# Changes to a nanobody against phosphocarrier protein FPr

The target was the phosphocarrier protein FPr from Planctomycetaceae.

Target sequence: MSPIAHMSGTALISRPVKLNLAQGLHIRACSRVVALVGGFDGQMRIRYGNRSADASSMFDLMQLAALPGADLVLEGQGDGAEAVLDALERFFSQTSESAE

Starting nanobody, numbered sequentially along the chain: QVQLVESGGGPVEAGGSLRLSCAASGRTFGIGLMAWFRQAPGKEREFLSVLKWSDGETSIADSVKGRFTMSRDPAKITVYLQMNGLKPEDTAVYYCAAFRLVPGPGGRPRIVDIDWGQGTQVTVSS

Predicted structure:
Amino acid sequence: MSPIAHMSGTALISRPVKLNLAQGLHIRACSRVVALVGGFDGQMRIRYGNRSADASSMFDLMQLAALPGADLVLEGQGDGAEAVLDALERFFSQTSESAE
Amino acid sequence: QVQLVESGGGPVEAGGSLRLSCAASGRTFGIGLMAWFRQAPGKEREFLSVLKWSDGETSIADSVKGRFTMSRDPAKITVYLQMNGLKPEDTAVYYCAAFRLVPGPGGRPRIVDIDWGQGTQVTVSS
Repeated sequence: MSPIAHMSGTALISRPVKLNLAQGLHIRACSRVVALVGGFDGQMRIRYGNRSADASSMFDLMQLAALPGADLVLEGQGDGAEAVLDALERFFSQTSESAE
Repeated sequence: QVQLVESGGGPVEAGGSLRLSCAASGRTFGIGLMAWFRQAPGKEREFLSVLKWSDGETSIADSVKGRFTMSRDPAKITVYLQMNGLKPEDTAVYYCAAFRLVPGPGGRPRIVDIDWGQGTQVTVSS
């Protein structure tokens, strides 16, 4: 059955977030983002100024080099995007990537 | 586990150039990314550049774009950081890192291993 989750899964959802992690979007943070997106079949992007990254790509995320306090925009599309966006917002609101 | 050996650091006058090398050995299969970082005294480690091993694509941090260039020699499993127009502010220990990637859920790669070199000192005198 693919009733397509046809309405909720096709909208682009955009969420401004502040990067509160004390060391910014450093290597371990990027790895955690990839893990949080893992398994999601839709699109998930993070914008930082005029740079954009595929949130499933370690290469893309590292080149953002976002500093603590950065204003990011999370963009998600696809079935289940809201749950992934929620997880990412929660992660970025922490001061340490090891905090739950 | 991958062993990484950085070399090519040393003293250099402001405005000068250095070429750093990082040779990988050991269990090098599965390396998906290699990267350069630096750490100045009293500061946090700063990302400089990353190279995607599959196709050699690179990205350079804005702070050094135009002055630093990353490249590789796939036959030697070695990456390079060409540093031009060096400034006293570039004084730091420079580190190489290798990221081993495996397929993850949905076919998306995930990191299973990160190895760091011991670093090479670059000192830029004014």

Every structure and every change in binding described here was predicted by computation, and none was confirmed by measurement.

1. The first variant was E57Y/P109L. In the starting nanobody, E57 of CDR2 lay against the target's F59, while P109 of CDR3 only grazed the target's V34. The pair was predicted to reduce affinity, and the starting design remained the incumbent. The variant could not be placed on the target with confidence, so there were no new contacts to read. A tyrosine beside a phenylalanine is chemically plausible, but either its bulk or the loss of proline's backbone constraint could have been responsible.

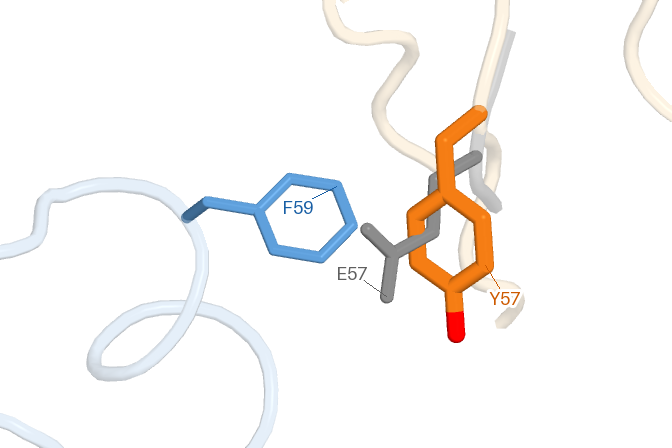
Close-up of E57Y beside the target's F59, with the old side chain in gray, the new one in orange and target residues in blue. In every panel, a dashed line is a polar contact in that particular model; the description keeps to bonds found in a majority of the models.

2. E57S/T58N changed adjacent CDR2 residues. The binder's E57 rested on the target's F59, and its neighbor T58 brushed the same ring. This variant was predicted to weaken binding to the target and was dropped. Again no reliable pose emerged. Serine is shorter than glutamate and asparagine lacks threonine's methyl group, so together they may have offered the ring too little nonpolar surface.

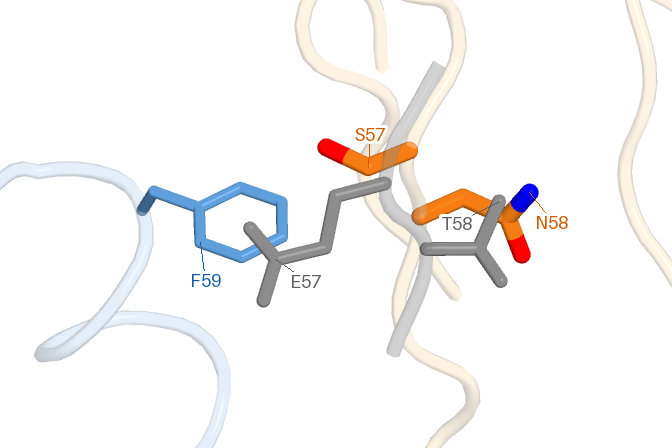
Close-up of E57S/T58N with the target's F59.

3. V50N/E57S paired the same serine with a change at CDR2's V50, which sat against the target's F59 and M62. Computed binding decreased, and the incumbent stayed. The model gave no trustworthy complex. An amide between a phenylalanine and a methionine would give up water without finding good hydrogen-bond partners, which makes V50N a reasonable suspect, although E57S had now appeared in both this loss and the previous one.

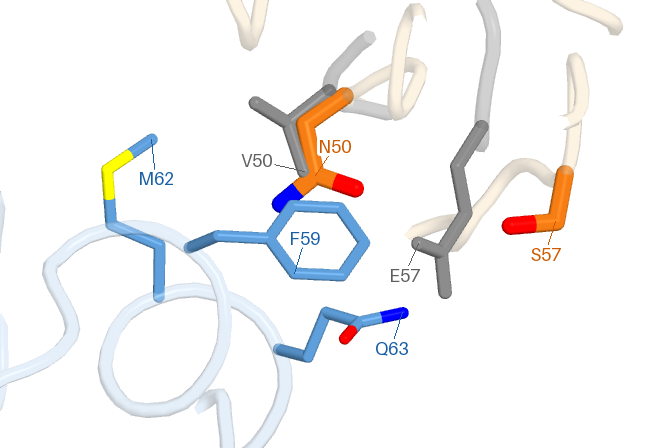
Close-up of V50N/E57S with the target's F59, M62 and Q63.

4. E57W/I111W put tryptophan in both CDR2 and CDR3. The binder's E57 had touched the target's F59, and I111 had leaned on the target's M58. The predicted effect was affinity-reducing, and neither change was kept. With the binding mode uncertain, I could only infer that one or both indoles were too large for the space beside these target side chains.

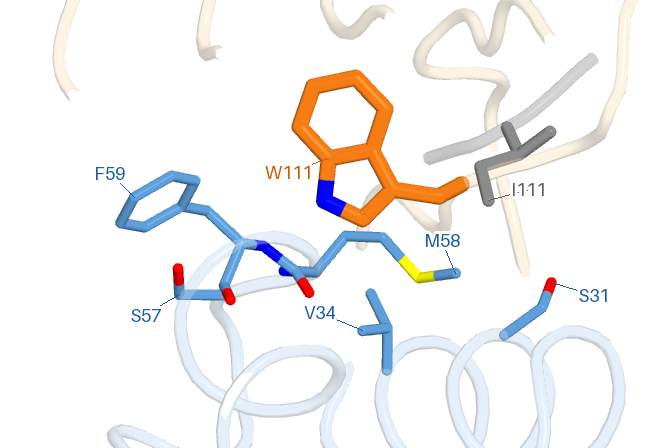
Close-up of I111W, with the variant laid onto the earlier design's pose, showing the target's S31, V34, S57, M58 and F59.

5. P109Y/I114V altered two CDR3 residues at the margin of the interface: P109 skimmed the target's V34, and I114 just reached the target's I27. The combination was expected to weaken binding, so the starting design stood. No dependable pose was found. Such light contacts did not explain the loss, and an effect on the shape of the loop remained only a possibility.

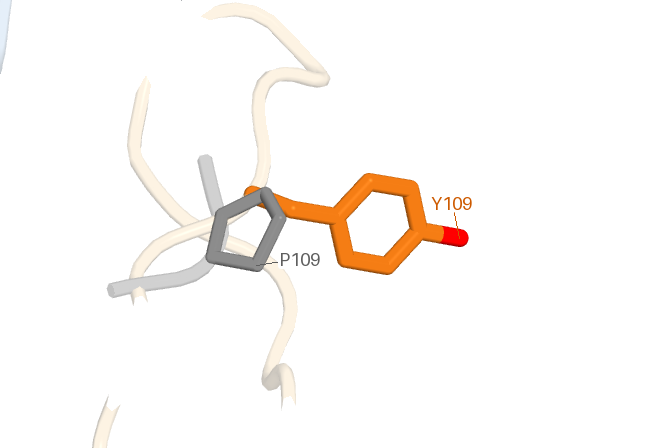
Close-up of P109Y, with no target residue near enough to be drawn.

6. Next came L33M/T58I. The binder's L33, in CDR1, nestled against the target's M58 and F59, whereas T58 made only glancing contact with that phenylalanine. The calculation gave a decrease in binding, and the variant was discarded. Its position on the target was unresolved. Both new side chains were hydrophobic, so greasiness alone was evidently not enough. A flexible methionine may have fitted less well than the branched leucine, but the two changes could not be separated.

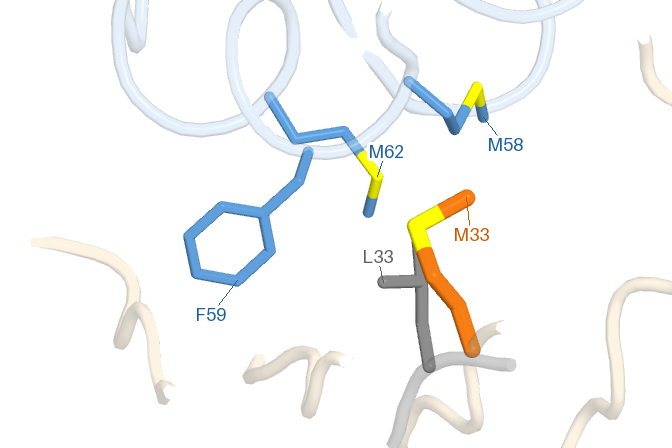
Close-up of L33M with the target's M58, F59 and M62.

7. F99I was a single change in CDR3, where the binder's phenylalanine met the target's I27, M58 and M62. It was predicted to enhance affinity by a large margin and became the incumbent. I99 kept the contacts with I27 and M62, although the one with M58 dropped out in this model. Elsewhere in the loop, I111 now reached the target's S31 and V34, and I114 settled against the target's I27. The likely reason was that the ring had held CDR3 slightly off the helical surface, and a smaller, still hydrophobic side chain let the neighboring residues close in.

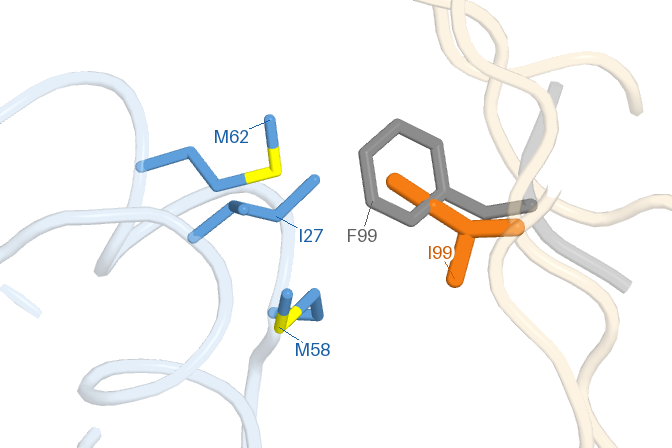
Close-up of F99I with the target's I27, M58 and M62.

8. P109I was made on this new incumbent, in which the binder's proline lightly touched the target's V34 and S56. Predicted binding to the target was essentially unchanged, and the proline was retained. I109 found no consistent partner. The binder's R108 lost its hydrogen bonds to the backbone of the target's F40 and G42, and I111 lost contact with the target's S31. Removing the proline seemed to shift the loop, but the contacts did not explain why that cost so little.

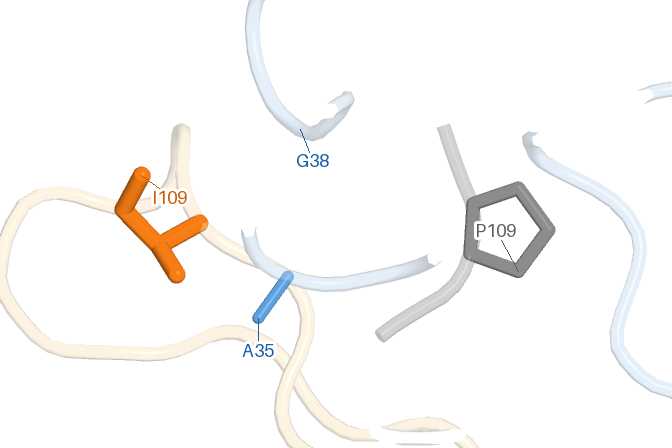
Close-up of P109I, with the old binder laid onto the new pose, showing the target's A35 and G38.

9. R108F/R110W replaced two CDR3 arginines with aromatics. R108 donated hydrogen bonds to the backbone of the target's F40 and G42 and lay along its S56, while R110 had no lasting contact. Modelled binding decreased, and the incumbent held. F108 rested on the target's G39, and W110 only brushed its A35. The binder's V112 picked up the target's S31, but I111 lost both S31 and V34, and the binder's S59 came away from the target's F59. A phenyl ring cannot donate hydrogen bonds to backbone carbonyls, which probably contributed, though the tryptophan may also have displaced the loop.

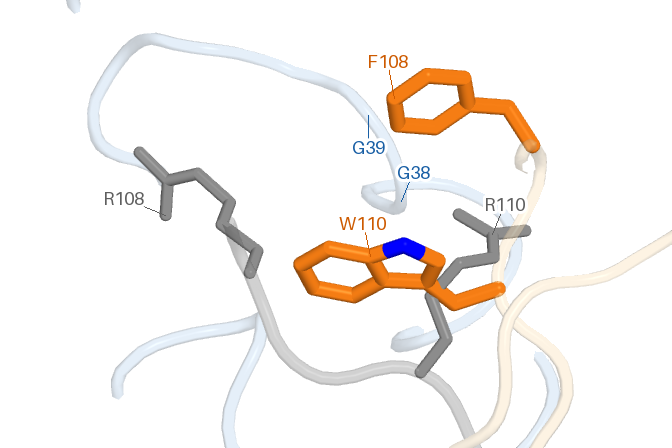
Close-up of R108F/R110W, with the old binder laid onto the new pose, showing the target's G38 and G39.

10. S59G/I111V trimmed two side chains. The binder's S59, in CDR2, contacted the target's F59 and Q63, and I111 covered the target's S31, V34 and M58. The prediction was affinity-enhancing, and both changes were carried forward. G59 retained only a faint touch on the serine's partners, and V111 held S31 and M58 but not V34. Meanwhile the binder's V50 gained contact with the target's Q63. Less bulk may have let the two surfaces seat more closely, although neither change could be credited alone.

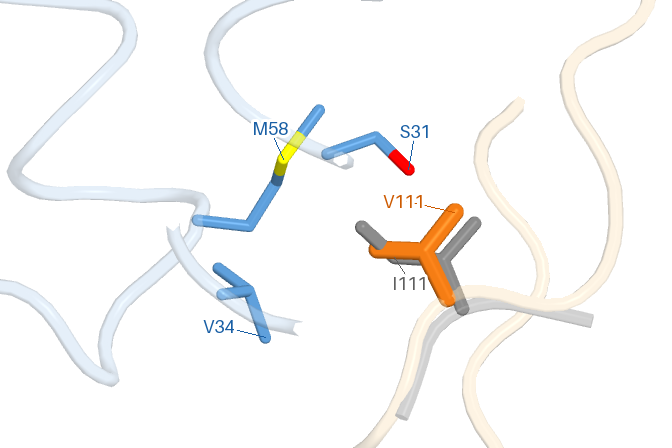
Close-up of I111V with the target's S31, V34 and M58.

11. G106Y/R108K changed the middle of CDR3. G106 had no regular contact with the target, while R108 bonded to the backbone of the target's F40 and G42 and touched its S56. The pair was predicted to strengthen binding and became the incumbent. Y106 spread over the target's loop at G39, F40 and D41, K108 preserved the arginine's interactions, and V111 regained the target's V34. Lysine's ammonium group suits exposed carbonyls much as guanidinium does, and the tyrosine added surface where glycine had offered none. Either could have supplied the gain.

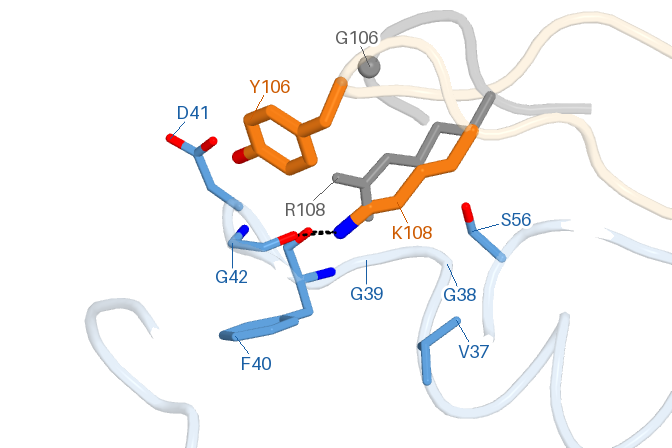
Close-up of G106Y/R108K with the target's V37, G38, G39, F40, D41, G42 and S56.

12. A97V/I114L changed two CDR3 residues facing the target's I27, which A97 scarcely reached and I114 contacted properly. There was no appreciable change in computed binding, so the incumbent was kept. Both V97 and L114 lay against I27, and the binder's K108 added a contact with the target's G38. That isoleucine was already covered by the binder's F37, I99 and W116, so more hydrocarbon around it probably had little left to bury.

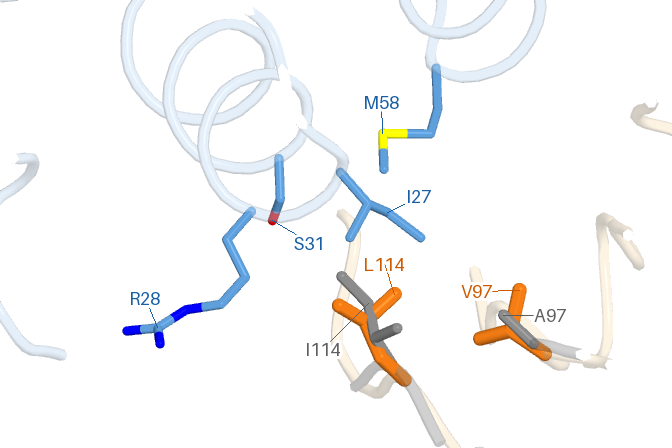
Close-up of A97V/I114L with the target's I27, R28, S31 and M58.

13. L33K was a single change to the CDR1 leucine that lay against the target's M58 and F59. It was predicted to reduce affinity severely and was rejected. No convincing complex could be modelled. Here the loss belonged to one position, and the likely cause was a charged amine placed against nonpolar side chains, where it would have to shed water with little compensation. Lysine had been acceptable beside backbone carbonyls at binder position 108, but this was a very different environment.

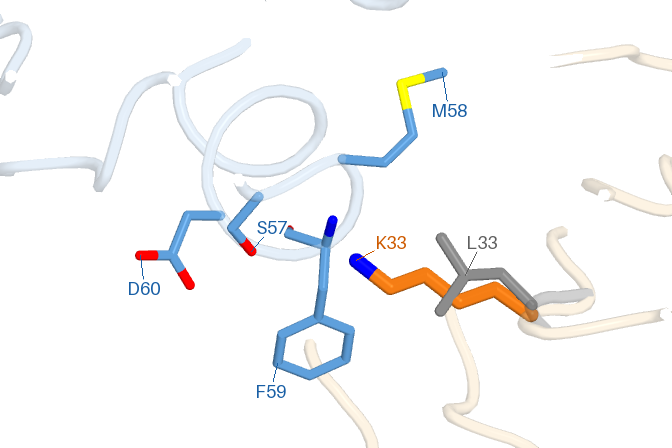
Close-up of L33K, with the variant laid onto the earlier design's pose, showing the target's S57, M58, F59 and D60.

14. A97V/Y106M combined a change at the binder's A97, on the fringe of the target's I27, with one at the tyrosine covering the target's G39, F40 and D41. The variant was expected to leave binding about where it was, and it was not adopted. This time V97 only grazed I27. M106 kept D41 alone, and V111 slipped off the target's V34. That these losses mattered so little suggested that an aromatic ring was not essential at position 106.

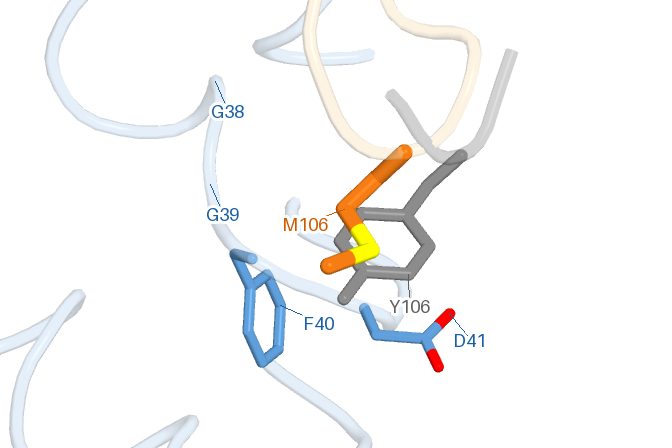
Close-up of Y106M with the target's G38, G39, F40 and D41.

15. E57I/P109W replaced the binder's glutamate beside the target's F59 and the proline that skimmed the target's V34 and S56. The calculation showed no real change in binding, and the incumbent remained. I57 made only weak contact with F59, W109 just brushed V34, and K108 again reached the target's G38. The tryptophan presumably pointed mostly into solvent. Neither the glutamate nor the proline was indispensable in this background, which cautioned against blaming the early paired losses on their removal alone.

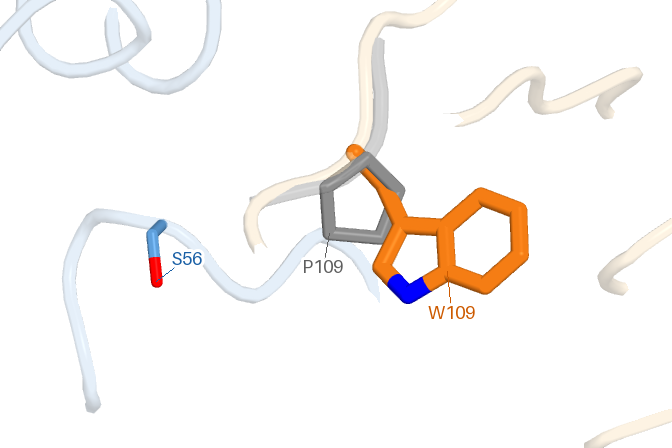
Close-up of P109W with the target's S56.

16. Y106H/P109H introduced two histidines into CDR3, where Y106 lay across the target's G39, F40 and D41 and P109 lightly met its V34 and S56. The pair was affinity-neutral in the prediction and was not carried forward. Each histidine reproduced the contacts of the residue it replaced, and the binder's K108 also touched the target's G38. An imidazole could apparently cover this loop about as well as a phenol, while position 109 remained peripheral.

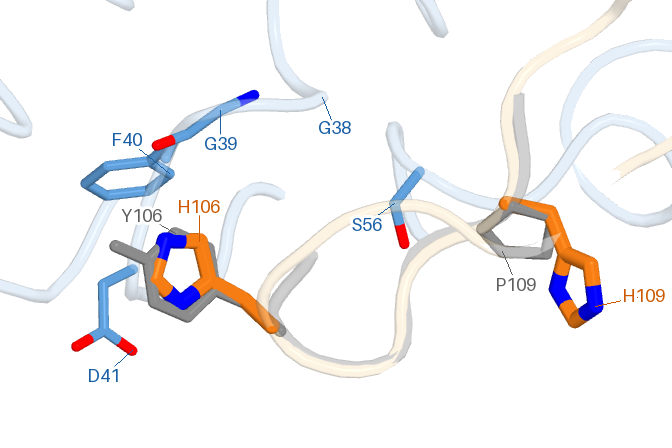
Close-up of Y106H/P109H with the target's G38, G39, F40, D41 and S56.

17. L33F/I99T changed two central binder residues. L33 contacted the target's M58 and F59, and in the incumbent I99 contacted the target's I27, M58 and M62. The variant was predicted to weaken binding to the target and was set aside. F33 kept M58 but lost F59, while T99 made only tenuous contact with I27 and M58 and none with M62. Threonine was probably too small and polar for this site, and the ring at 33 may have been the wrong shape. Their shares of the loss were unknown.

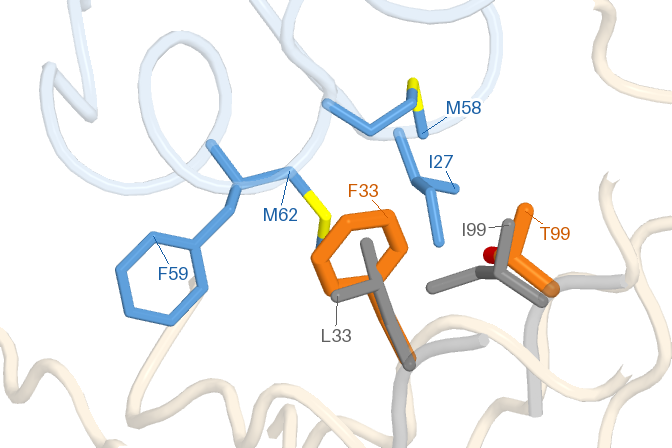
Close-up of L33F/I99T with the target's I27, M58, F59 and M62.

18. A97P changed the alanine at the base of the binder's CDR3, which was only just within reach of the target's I27. Computed binding showed no meaningful change, and the alanine stayed. P97 made fuller contact with I27, but, as with valine here, the extra contact brought no evident benefit, probably because that side chain was already well covered.

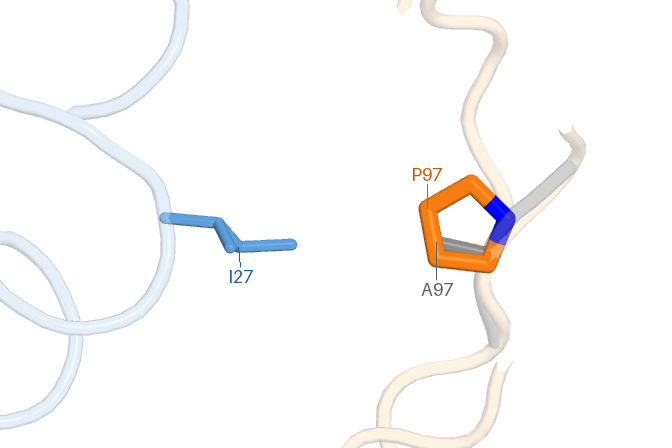
Close-up of A97P with the target's I27.

The best design overall was variant 11, carrying S59G/F99I/G106Y/R108K/I111V. It was predicted to bind far better than the starting nanobody, with a confidently modelled interface.

Final sequence: QVQLVESGGGPVEAGGSLRLSCAASGRTFGIGLMAWFRQAPGKEREFLSVLKWSDGETGIADSVKGRFTMSRDPAKITVYLQMNGLKPEDTAVYYCAAIRLVPGPYGKPRVVDIDWGQGTQVTVSS

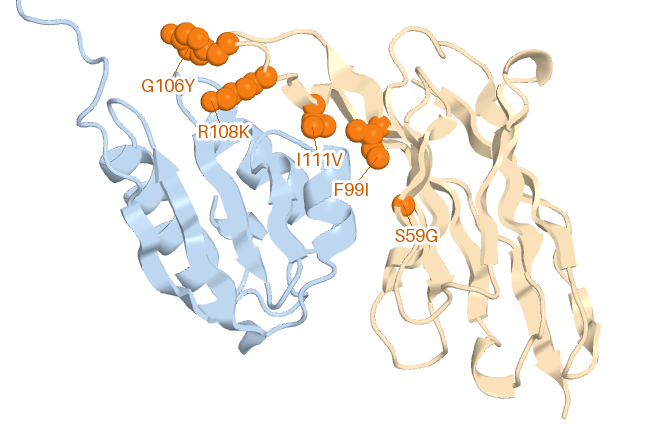
The whole final complex, with the target in pale blue, the binder in pale orange and the side chains that differ from the start as orange spheres.

The predictions favored, above all, a close hydrophobic fit to the target's I27, M58, F59 and M62. The binder supplied it with L33, V50 and I99, supported by I114 and the framework residues F37, F47 and W116, with K52 and E57 flanking the target's F59. Medium-sized aliphatic side chains suited this core best: leucine at 33, isoleucine rather than phenylalanine at 99, and valine at 111 against the target's S31, V34 and M58, the last adopted together with glycine at 59.

At the target's G39 to G42 loop, the models favored a long hydrogen-bond donor, lysine or arginine, at binder position 108, with tyrosine, histidine or methionine all acceptable at 106. At the rim, the binder's E44 lay against the target's Q23 and its D62 formed a salt bridge with the target's R51, with the like-charged binder K65 close by, but none of these was varied. Changes at binder positions 97 and 109 brought no predicted gain. The clearest thing to avoid was a charged lysine at 33. Polar residues at 50 or 99, tryptophan at 111 and an aromatic at 108 also looked unfavorable, although each was tried only alongside another change.